# Design review: a nanobody against a Bacillales IDEAL domain protein

## The starting design

The target was an IDEAL domain-containing protein from Bacillales, and the binder was a 119-residue nanobody.

Target sequence: MKAKIQLTNNVQNQEIARKIKQSNQGKNNLLDISFEKDLSKIFFEGEYIWIPDKSWFSNDMLIEGYAKEDDDGYEIRPKDKGKTINLHLDAELVAELNEIRNHVMSKTQHDIILDLFKKGLDQYNKENR

Starting nanobody: QVQLQESGGGLVQSGGSLRLSCAASRNISSNFQVGWYRQAPGNQRELVASIYDEDLISYVDSVKGRFTISRDIAENTVYLQMNSLNPEDTAVYYCKGVELGYDPNTSYWGKGTQVTVSS

Predicted starting complex, target first:
Amino acid sequence: MKAKIQLTNNVQNQEIARKIKQSNQGKNNLLDISFEKDLSKIFFEGEYIWIPDKSWFSNDMLIEGYAKEDDDGYEIRPKDKGKTINLHLDAELVAELNEIRNHVMSKTQHDIILDLFKKGLDQYNKENR
Amino acid sequence: QVQLQESGGGLVQSGGSLRLSCAASRNISSNFQVGWYRQAPGNQRELVASIYDEDLISYVDSVKGRFTISRDIAENTVYLQMNSLNPEDTAVYYCKGVELGYDPNTSYWGKGTQVTVSS
């Protein structure tokens, strides 16, 4: 699956599209660009799509995927075959998580938990291969 | 009003090349987008490639790597270089121009040029 966005094809959005394309090229992320048959719409798709200005993330932009907010913009990721796991964290773990959140104010709880999970997997793999 | 005239069509053997031109009757500004379309007998007209500027070019998958769209602003002309042609590329090729504006967009069609690819 790929992340997708759609814009109405007008002069303003052609400028936005050019900037989106250029910004993703700067990240070595080449997007596929296509148009509606009547040229009324601009489509982008890729493994992810970086939107370098938060103000462009509006009702005029249609998204297929989920958007992760960053300091400078949005990263659009495709919906994947991922799985939701429900975990109960005891009071001690919740307190530790809240301390991390107080030090990393720019990240959501979801992002912090995911970062910690990835670090744990990395450490496990180093120890167990 | 803008008039569009295609040229460069013809008969070519499989594996051959053709270069189509779409000439506009007036200066095509930065607000002008051109699409090349093709229509085989019995089929709907399909978008093949489009160009707004050198940064905003698109191709349909079946022609990627074989066709190249470009524009010459000084000549008010858009080109479609078609390489590695096969019989499935046989169609009438049309150019369409869209003048992007605040309200509404205006579009123009050329009369078409026949491309025939023999096996």

All structures and binding effects here were computed, and experiments would be needed to confirm them. Residues are numbered sequentially along each chain, not by an antibody scheme.

The nanobody sat across a target helix, a short strand and neighboring loops. Its CDR2 faced the helix, where Tyr52 and Leu56 packed on target Gln14, Asp53 formed a salt bridge with Arg18, and Asp55 hydrogen-bonded to Lys21 and Gln22. In CDR1, Gln33 hydrogen-bonded to target Asn9 and Gln14. Binder Gln33, Leu47, Ser58 and Val98 covered the target's hydrophobic Phe35 and Leu39, while Tyr37, Arg45 and Lys96 held the target loop at Lys37 and Asp38.

Each step changed the parent, meaning the best design up to that point.

## Around target Leu39 and Asn9

Step 1. For the binder carrying p.Gly35Leu/p.Gly101Ala, predicted association was strongly disfavored relative to the parent. Binder Gly35, in CDR1, had grazed target Leu39, and Gly101, in CDR3, had grazed Val11. The variant could not be placed with confidence. Crowding was a possible cause, but the two changes could not be separated.

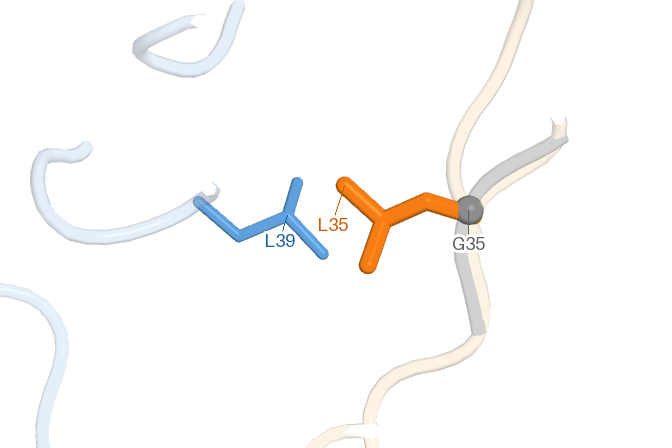
The p.Gly35Leu change near target Leu39, overlaid on the parent's pose, with the old residue gray, the new side chain orange and the target blue. Only one of the repeated predictions is pictured each time, with dashes for its possible hydrogen bonds; the description keeps to bonds found in a majority of the models.

Step 2. According to the prediction, the p.Glu54Val/p.Leu100Glu variant bound far worse than the parent. Binder Glu54 had only brushed target Lys21, whereas Leu100 had packed on Asn9 and Gln14. No reliable pose emerged. Putting a charge in that packing position may have been costly, although the valine could also have contributed.

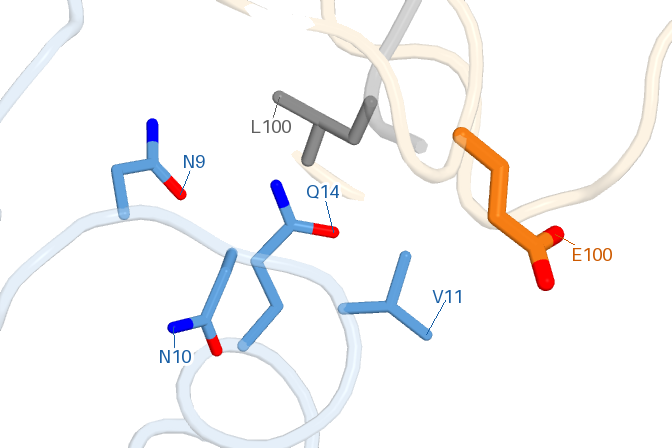
The p.Leu100Glu change with target Asn9, Asn10, Val11 and Gln14.

Step 3. Applied alone, p.Gly35Arg was predicted to be highly detrimental to binding. The light contact with target Leu39 gave way to an uncertain pose. A long, charged side chain probably had no room beside that leucine.

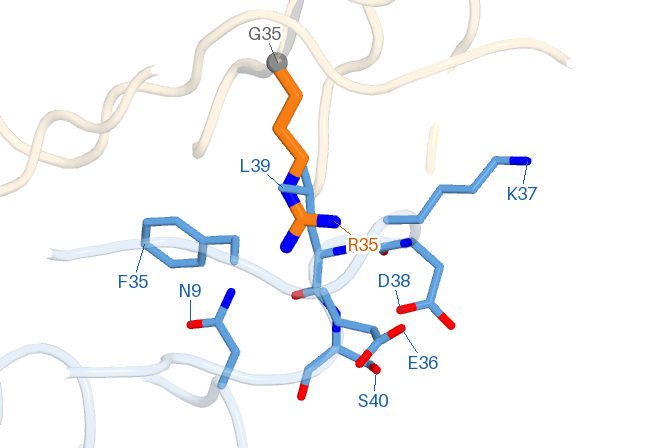
The p.Gly35Arg change overlaid on the parent's pose, with target Asn9 and Phe35 through Ser40.

## The C-terminal side of CDR3

Step 4. In a word, the prediction for p.Pro104Asp/p.Thr106Arg was better. Neither position contacted the target steadily, before or after. Nearby, however, binder Gly101 gained a backbone-to-backbone hydrogen bond with target Val11 and Tyr102 packed on the same valine, while Gln33 lost its packing on Leu39. The pair may have let CDR3 settle differently, and it became part of the parent.

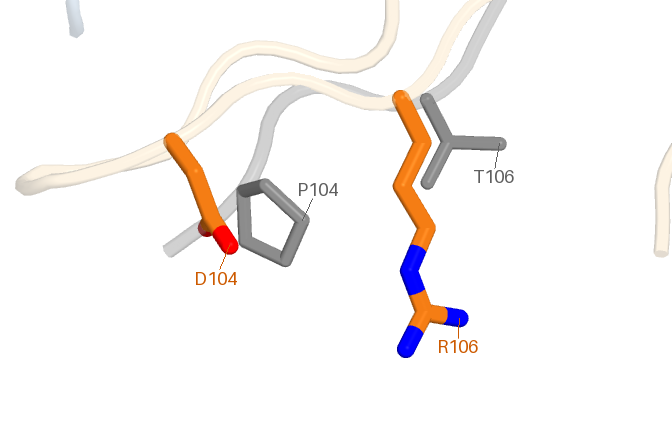
The p.Pro104Asp/p.Thr106Arg changes, with no target residue close enough to draw.

Step 5. Bearing p.Ser107Gly, the binder was expected to bind more strongly, and the change was kept. Neither residue made a steady target contact, so contacts did not explain the gain. Glycine's backbone freedom may have suited the base of the loop.

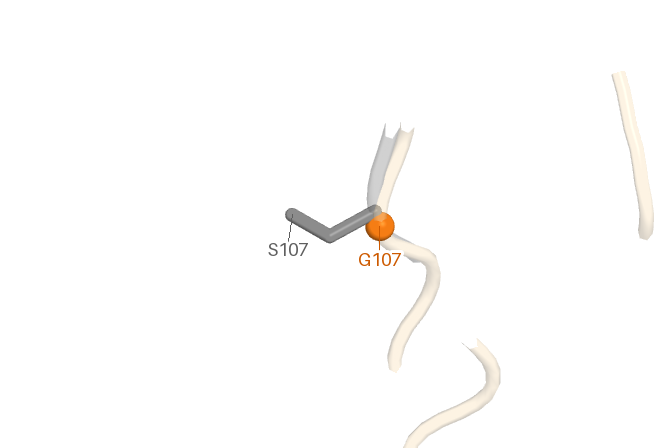
The p.Ser107Gly change, with no target residue within drawing range.

## Facing target Arg18 and Val11

Step 6. With p.Asp53His, modelled association was less favorable than the parent's. Binder Asp53 had paired with target Arg18, but histidine found no steady partner. Binder Asp55 also lost its contacts with Arg18 and Gln22, and Leu56 came off Gln14. The salt bridge seemed to help hold CDR2 against the helix.

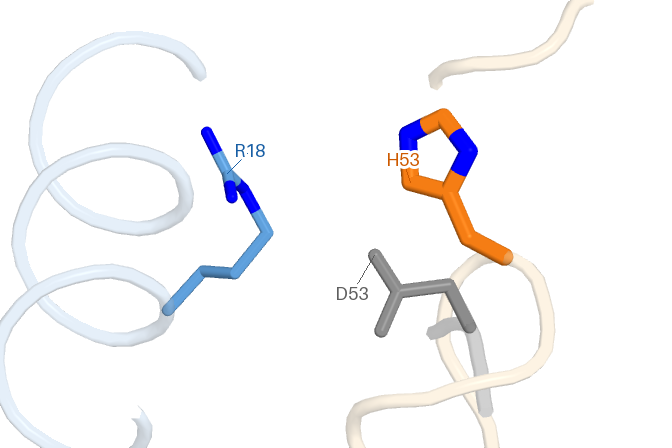
The p.Asp53His change beside target Arg18.

Step 7. The p.Gly101Leu variant was predicted to bind far worse than the parent. Glycine had made the backbone hydrogen bond to target Val11, and with leucine no dependable pose was found. In this parent, the loop apparently accommodated the added side chain poorly.

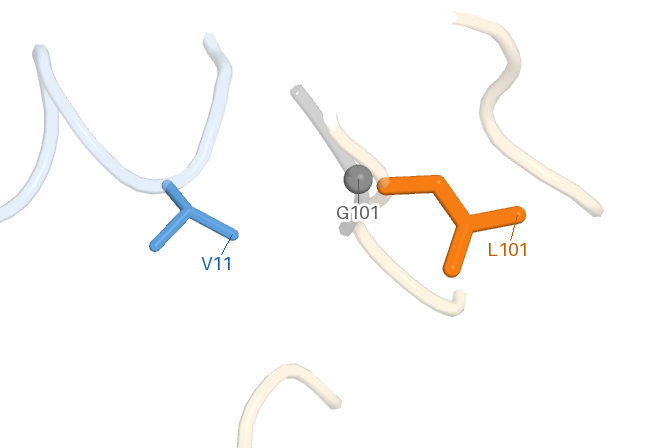
The p.Gly101Leu change beside target Val11.

Step 8. At the same position, p.Gly101His was computed to be detrimental. Histidine only skimmed target Asn10 and Val11, and the backbone hydrogen bond disappeared. New packing of binder Tyr102 on target Gln12 evidently did not compensate.

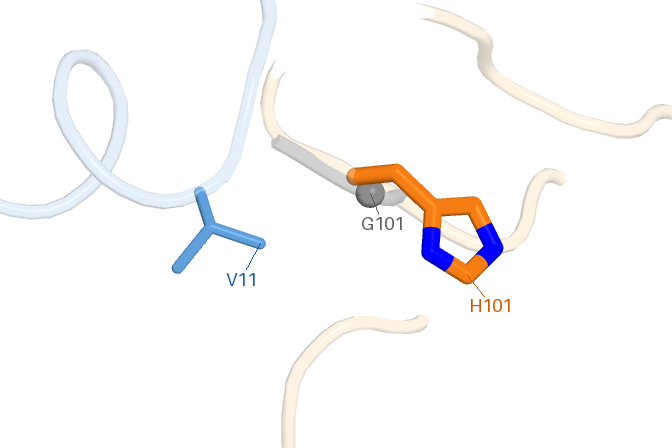
The p.Gly101His change beside target Val11.

Step 9. The predicted verdict on p.Gly101Phe was much worse. Phenylalanine retained the backbone hydrogen bond to target Val11, so the contacts left the drop unexplained. That bond alone was no guide to how a residue would fare here.

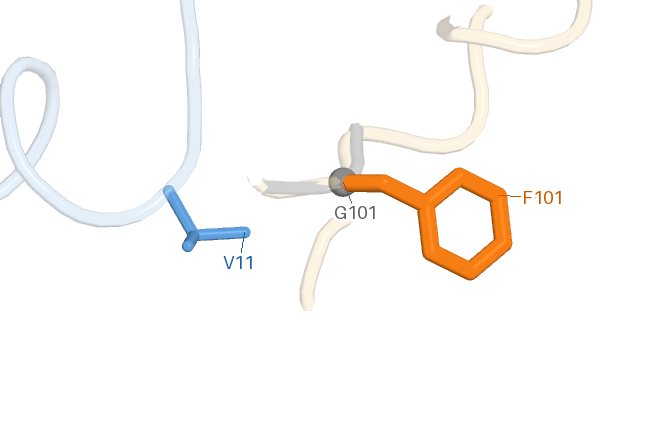
The p.Gly101Phe change beside target Val11.

Step 10. With p.Ser50Gly/p.Gly101Asp, the binder was modelled as binding less strongly. Binder position 50, in CDR2, went from grazing target Phe35 and Leu39 to grazing only Phe35, and Asp101 lost the backbone bond to Val11. Binder Leu47 gained contact with target Lys37, and Ser58 with Ile33 and Ser34, but Gln33 let go of Gln14 and Phe35. Those central losses may have outweighed the gains at the edge, whichever change caused them.

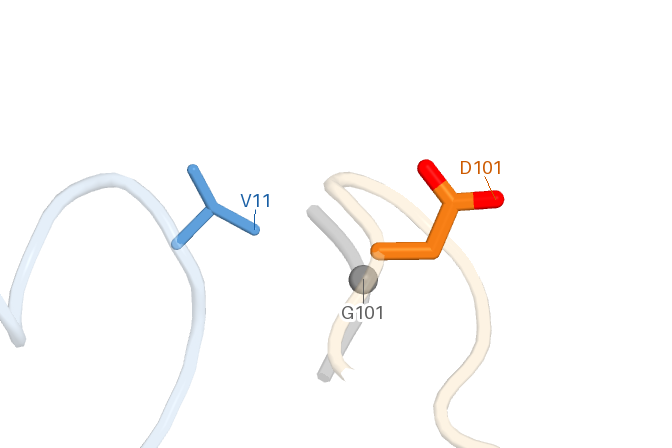
The p.Gly101Asp change beside target Val11.

Step 11. For p.Asp53His/p.Glu54Gln, predicted association was disfavored relative to the parent. This time binder His53 packed on target Arg18, still without a salt bridge, and Gln54 lost the faint contact with Lys21. Binder Leu100 gained packing on target Asn9, but Asp55 and Leu56 suffered the same losses as in step 6. Packing on the arginine appeared to be a poor substitute for pairing with its charge.

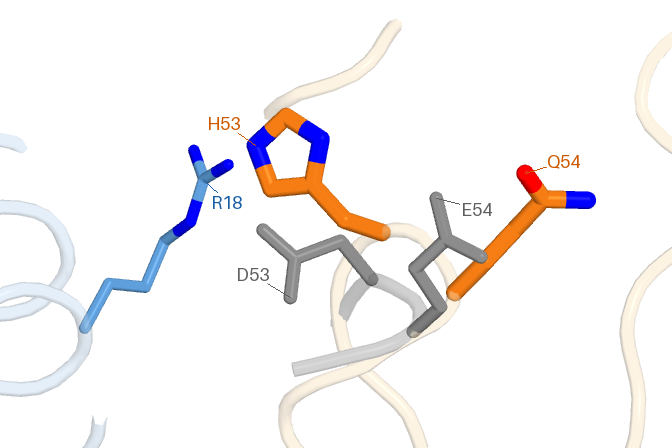
The p.Asp53His/p.Glu54Gln changes with target Arg18.

## Between target Gln14 and Phe35

Step 12. According to the prediction, p.Asn31Leu/p.Gln33Leu bound worse than the parent. Binder Leu31 packed on target Val11 as asparagine had. Leu33 lay against Phe35 and Leu39 but could not make glutamine's hydrogen bonds to Asn9 and Gln14. Binder Ser50, Ser58 and Leu100 gained contacts, while Leu56 lost target Gln14. The missing hydrogen bonds were the likeliest cause, though neither change was tested alone.

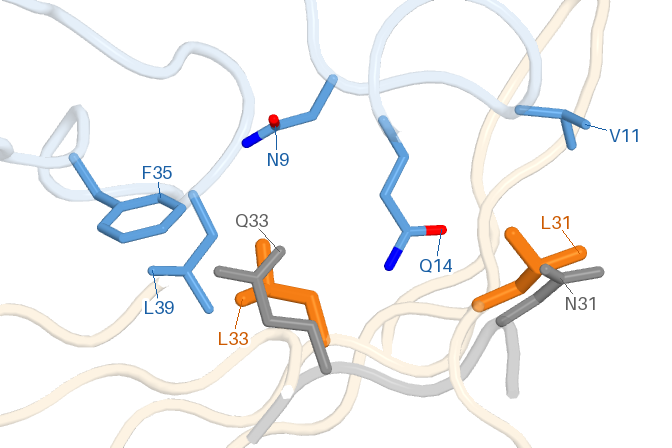
The p.Asn31Leu/p.Gln33Leu changes with target Asn9, Val11, Gln14, Phe35 and Leu39.

Step 13. Applied to the parent, p.Tyr52Asn was predicted to harm binding. Tyrosine had packed on target Gln14, which asparagine hardly reached. Binder Asp53 and Glu54 picked up contacts with Gln14, and Glu54 with Arg18, but Gln33 lost its hydrogen bond to Gln14 and Asp55 lost its Arg18 packing and backbone bond to Lys21. This polar rearrangement may have mattered more than the missing ring.

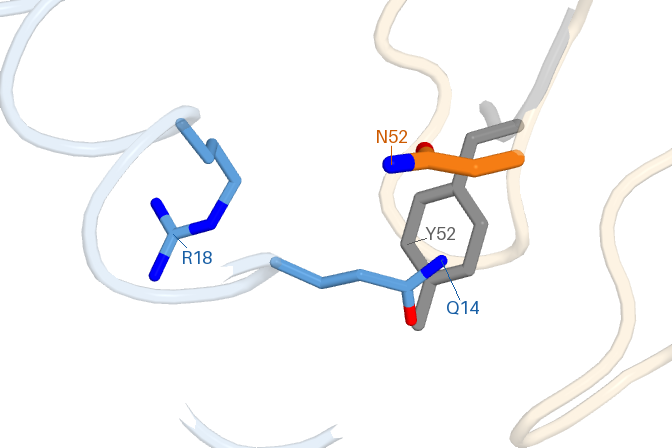
The p.Tyr52Asn change with target Gln14 and Arg18.

Step 14. Put briefly, the forecast for p.Tyr52Phe/p.Ser58Asp was worse. Binder Phe52 still packed on target Gln14, and Asp58 added Ser34 packing and a hydrogen bond to the backbone of Phe35. Binder Leu100 gained target Asn9 and Asn10, while Leu56 traded Gln14 and Arg18 for Ile33. This suggested that CDR2 had slipped from the helix toward the strand, at a cost the new contacts did not repay.

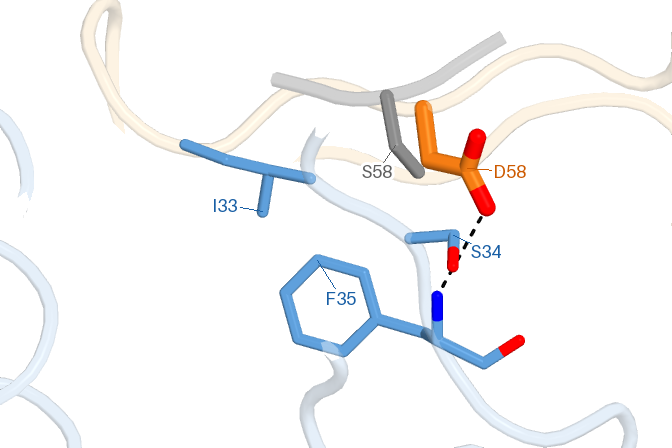
The p.Ser58Asp change with target Ile33, Ser34 and Phe35.

Step 15. Bearing p.Ser50Asp/p.Ser58Ala, the binder was expected to bind much less strongly. Binder Ala58 preserved packing on target Phe35, and Leu100 gained Asn9. Asp50 pressed against Phe35 and Leu39, which serine had only brushed. Burying a carboxylate on hydrophobic side chains is costly and plausibly explained the result, though the alanine's share was unknown.

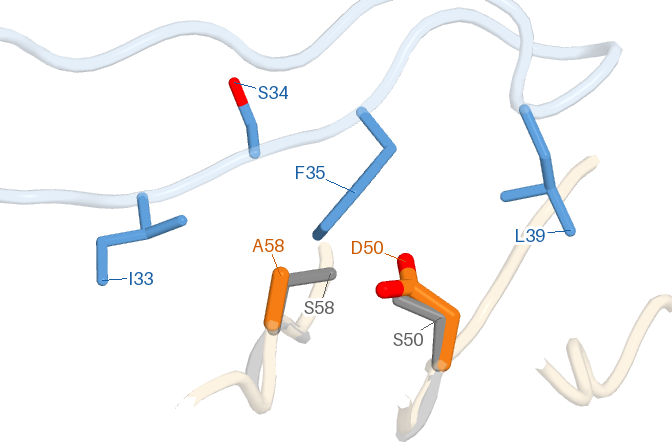
The p.Ser50Asp/p.Ser58Ala changes with target Ile33, Ser34, Phe35 and Leu39.

## The CDR loops along the target helix

Step 16. For the binder carrying p.Tyr52Ala/p.Gly101Leu, predicted association was favored over the parent, and both changes were carried forward. Binder Ala52 gave up most of the contact with target Gln14, and Leu101 grazed Asn10 and Val11 without the backbone bond. Elsewhere, binder Asp55 gained a salt bridge with target Lys21 and Leu47 packed on Lys37.

The same leucine had fared far worse alone in step 7, so its effect depended on position 52. Removing the ring may have let the binder reseat and accommodate it. Alanine was never tried alone, so whether leucine added anything remained open.

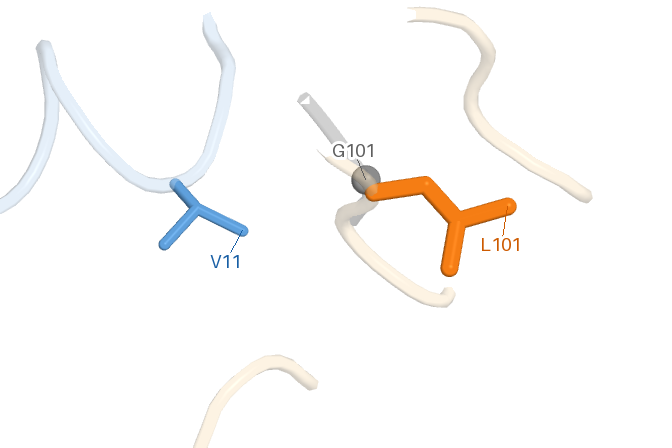
The p.Gly101Leu change with target Val11.

Step 17. According to the prediction, p.Leu101Trp bound about as well as the new parent, so leucine stayed. Tryptophan restored the backbone hydrogen bond to target Val11 with no net benefit. With alanine at binder position 52, position 101 seemed to tolerate considerable bulk.

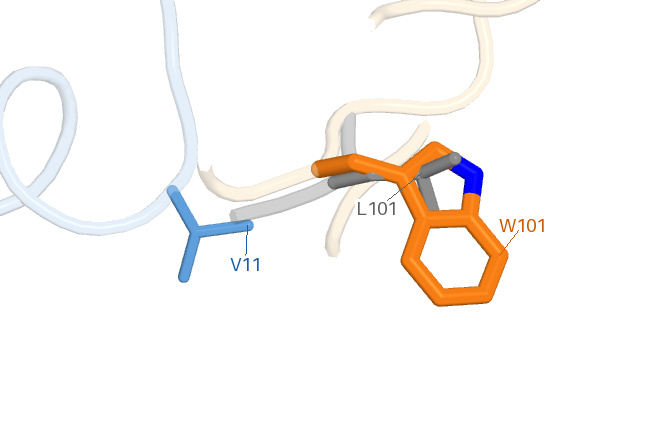
The p.Leu101Trp change beside target Val11.

Step 18. The p.Gly35Thr/p.Leu56Arg pair was predicted to be severely detrimental, and it yielded no trustworthy pose. Binder Gly35 had lain close to target Leu39, and Leu56 had packed on Gln14 and Ala17. Threonine may have crowded the first site, and arginine brought positive charge near target Arg18. Either could have been responsible.

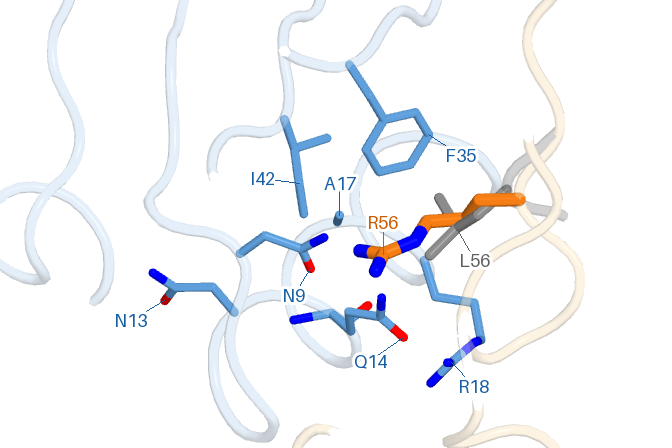
The p.Leu56Arg change overlaid on the parent's pose, with target residues including Gln14, Ala17, Arg18 and Phe35.

## The resulting design and what the target favored

The best design came from step 16 and carried p.Tyr52Ala/p.Gly101Leu/p.Pro104Asp/p.Thr106Arg/p.Ser107Gly. It was predicted to bind far better than the start, with moderate confidence in its interface.

Final nanobody: QVQLQESGGGLVQSGGSLRLSCAASRNISSNFQVGWYRQAPGNQRELVASIADEDLISYVDSVKGRFTISRDIAENTVYLQMNSLNPEDTAVYYCKGVELLYDDNRGYWGKGTQVTVSS

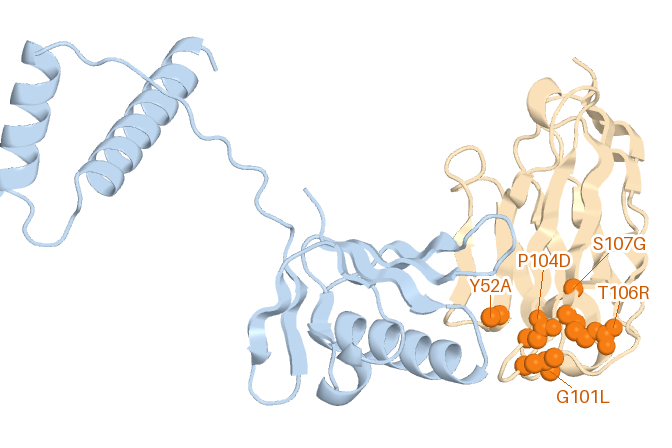
The whole final complex, with the target pale blue, the binder pale orange and side chains that differ from the start as orange spheres.

The predictions favored acidic side chains facing the target's basic helix, with binder Asp53 paired to Arg18 and Asp55 to Lys21. At the center, they favored Gln33, which could hydrogen-bond to target Asn9 and Gln14 while packing on Phe35 and Leu39. Binder Leu56 and Leu100 supplied nonpolar packing around target Gln14, and Leu47 and Val98 covered Leu39. Binder Tyr37, Arg45 and Lys96 bonded to the target loop at Lys37 and Asp38, but were never varied.

Near target Phe35 and Leu39, the predictions favored small, uncharged binder residues, namely Gly35, Ser50 and Ser58. Bulk at binder position 101 was accepted only alongside Ala52, and the gains from positions 104, 106 and 107 came without steady target contacts of their own. The predictions argued against enlarging binder Gly35, removing the charge of Asp53 or the polar groups of Gln33, and introducing charge at positions 50, 56, 58 or 100, although only the first two warnings had support from single changes.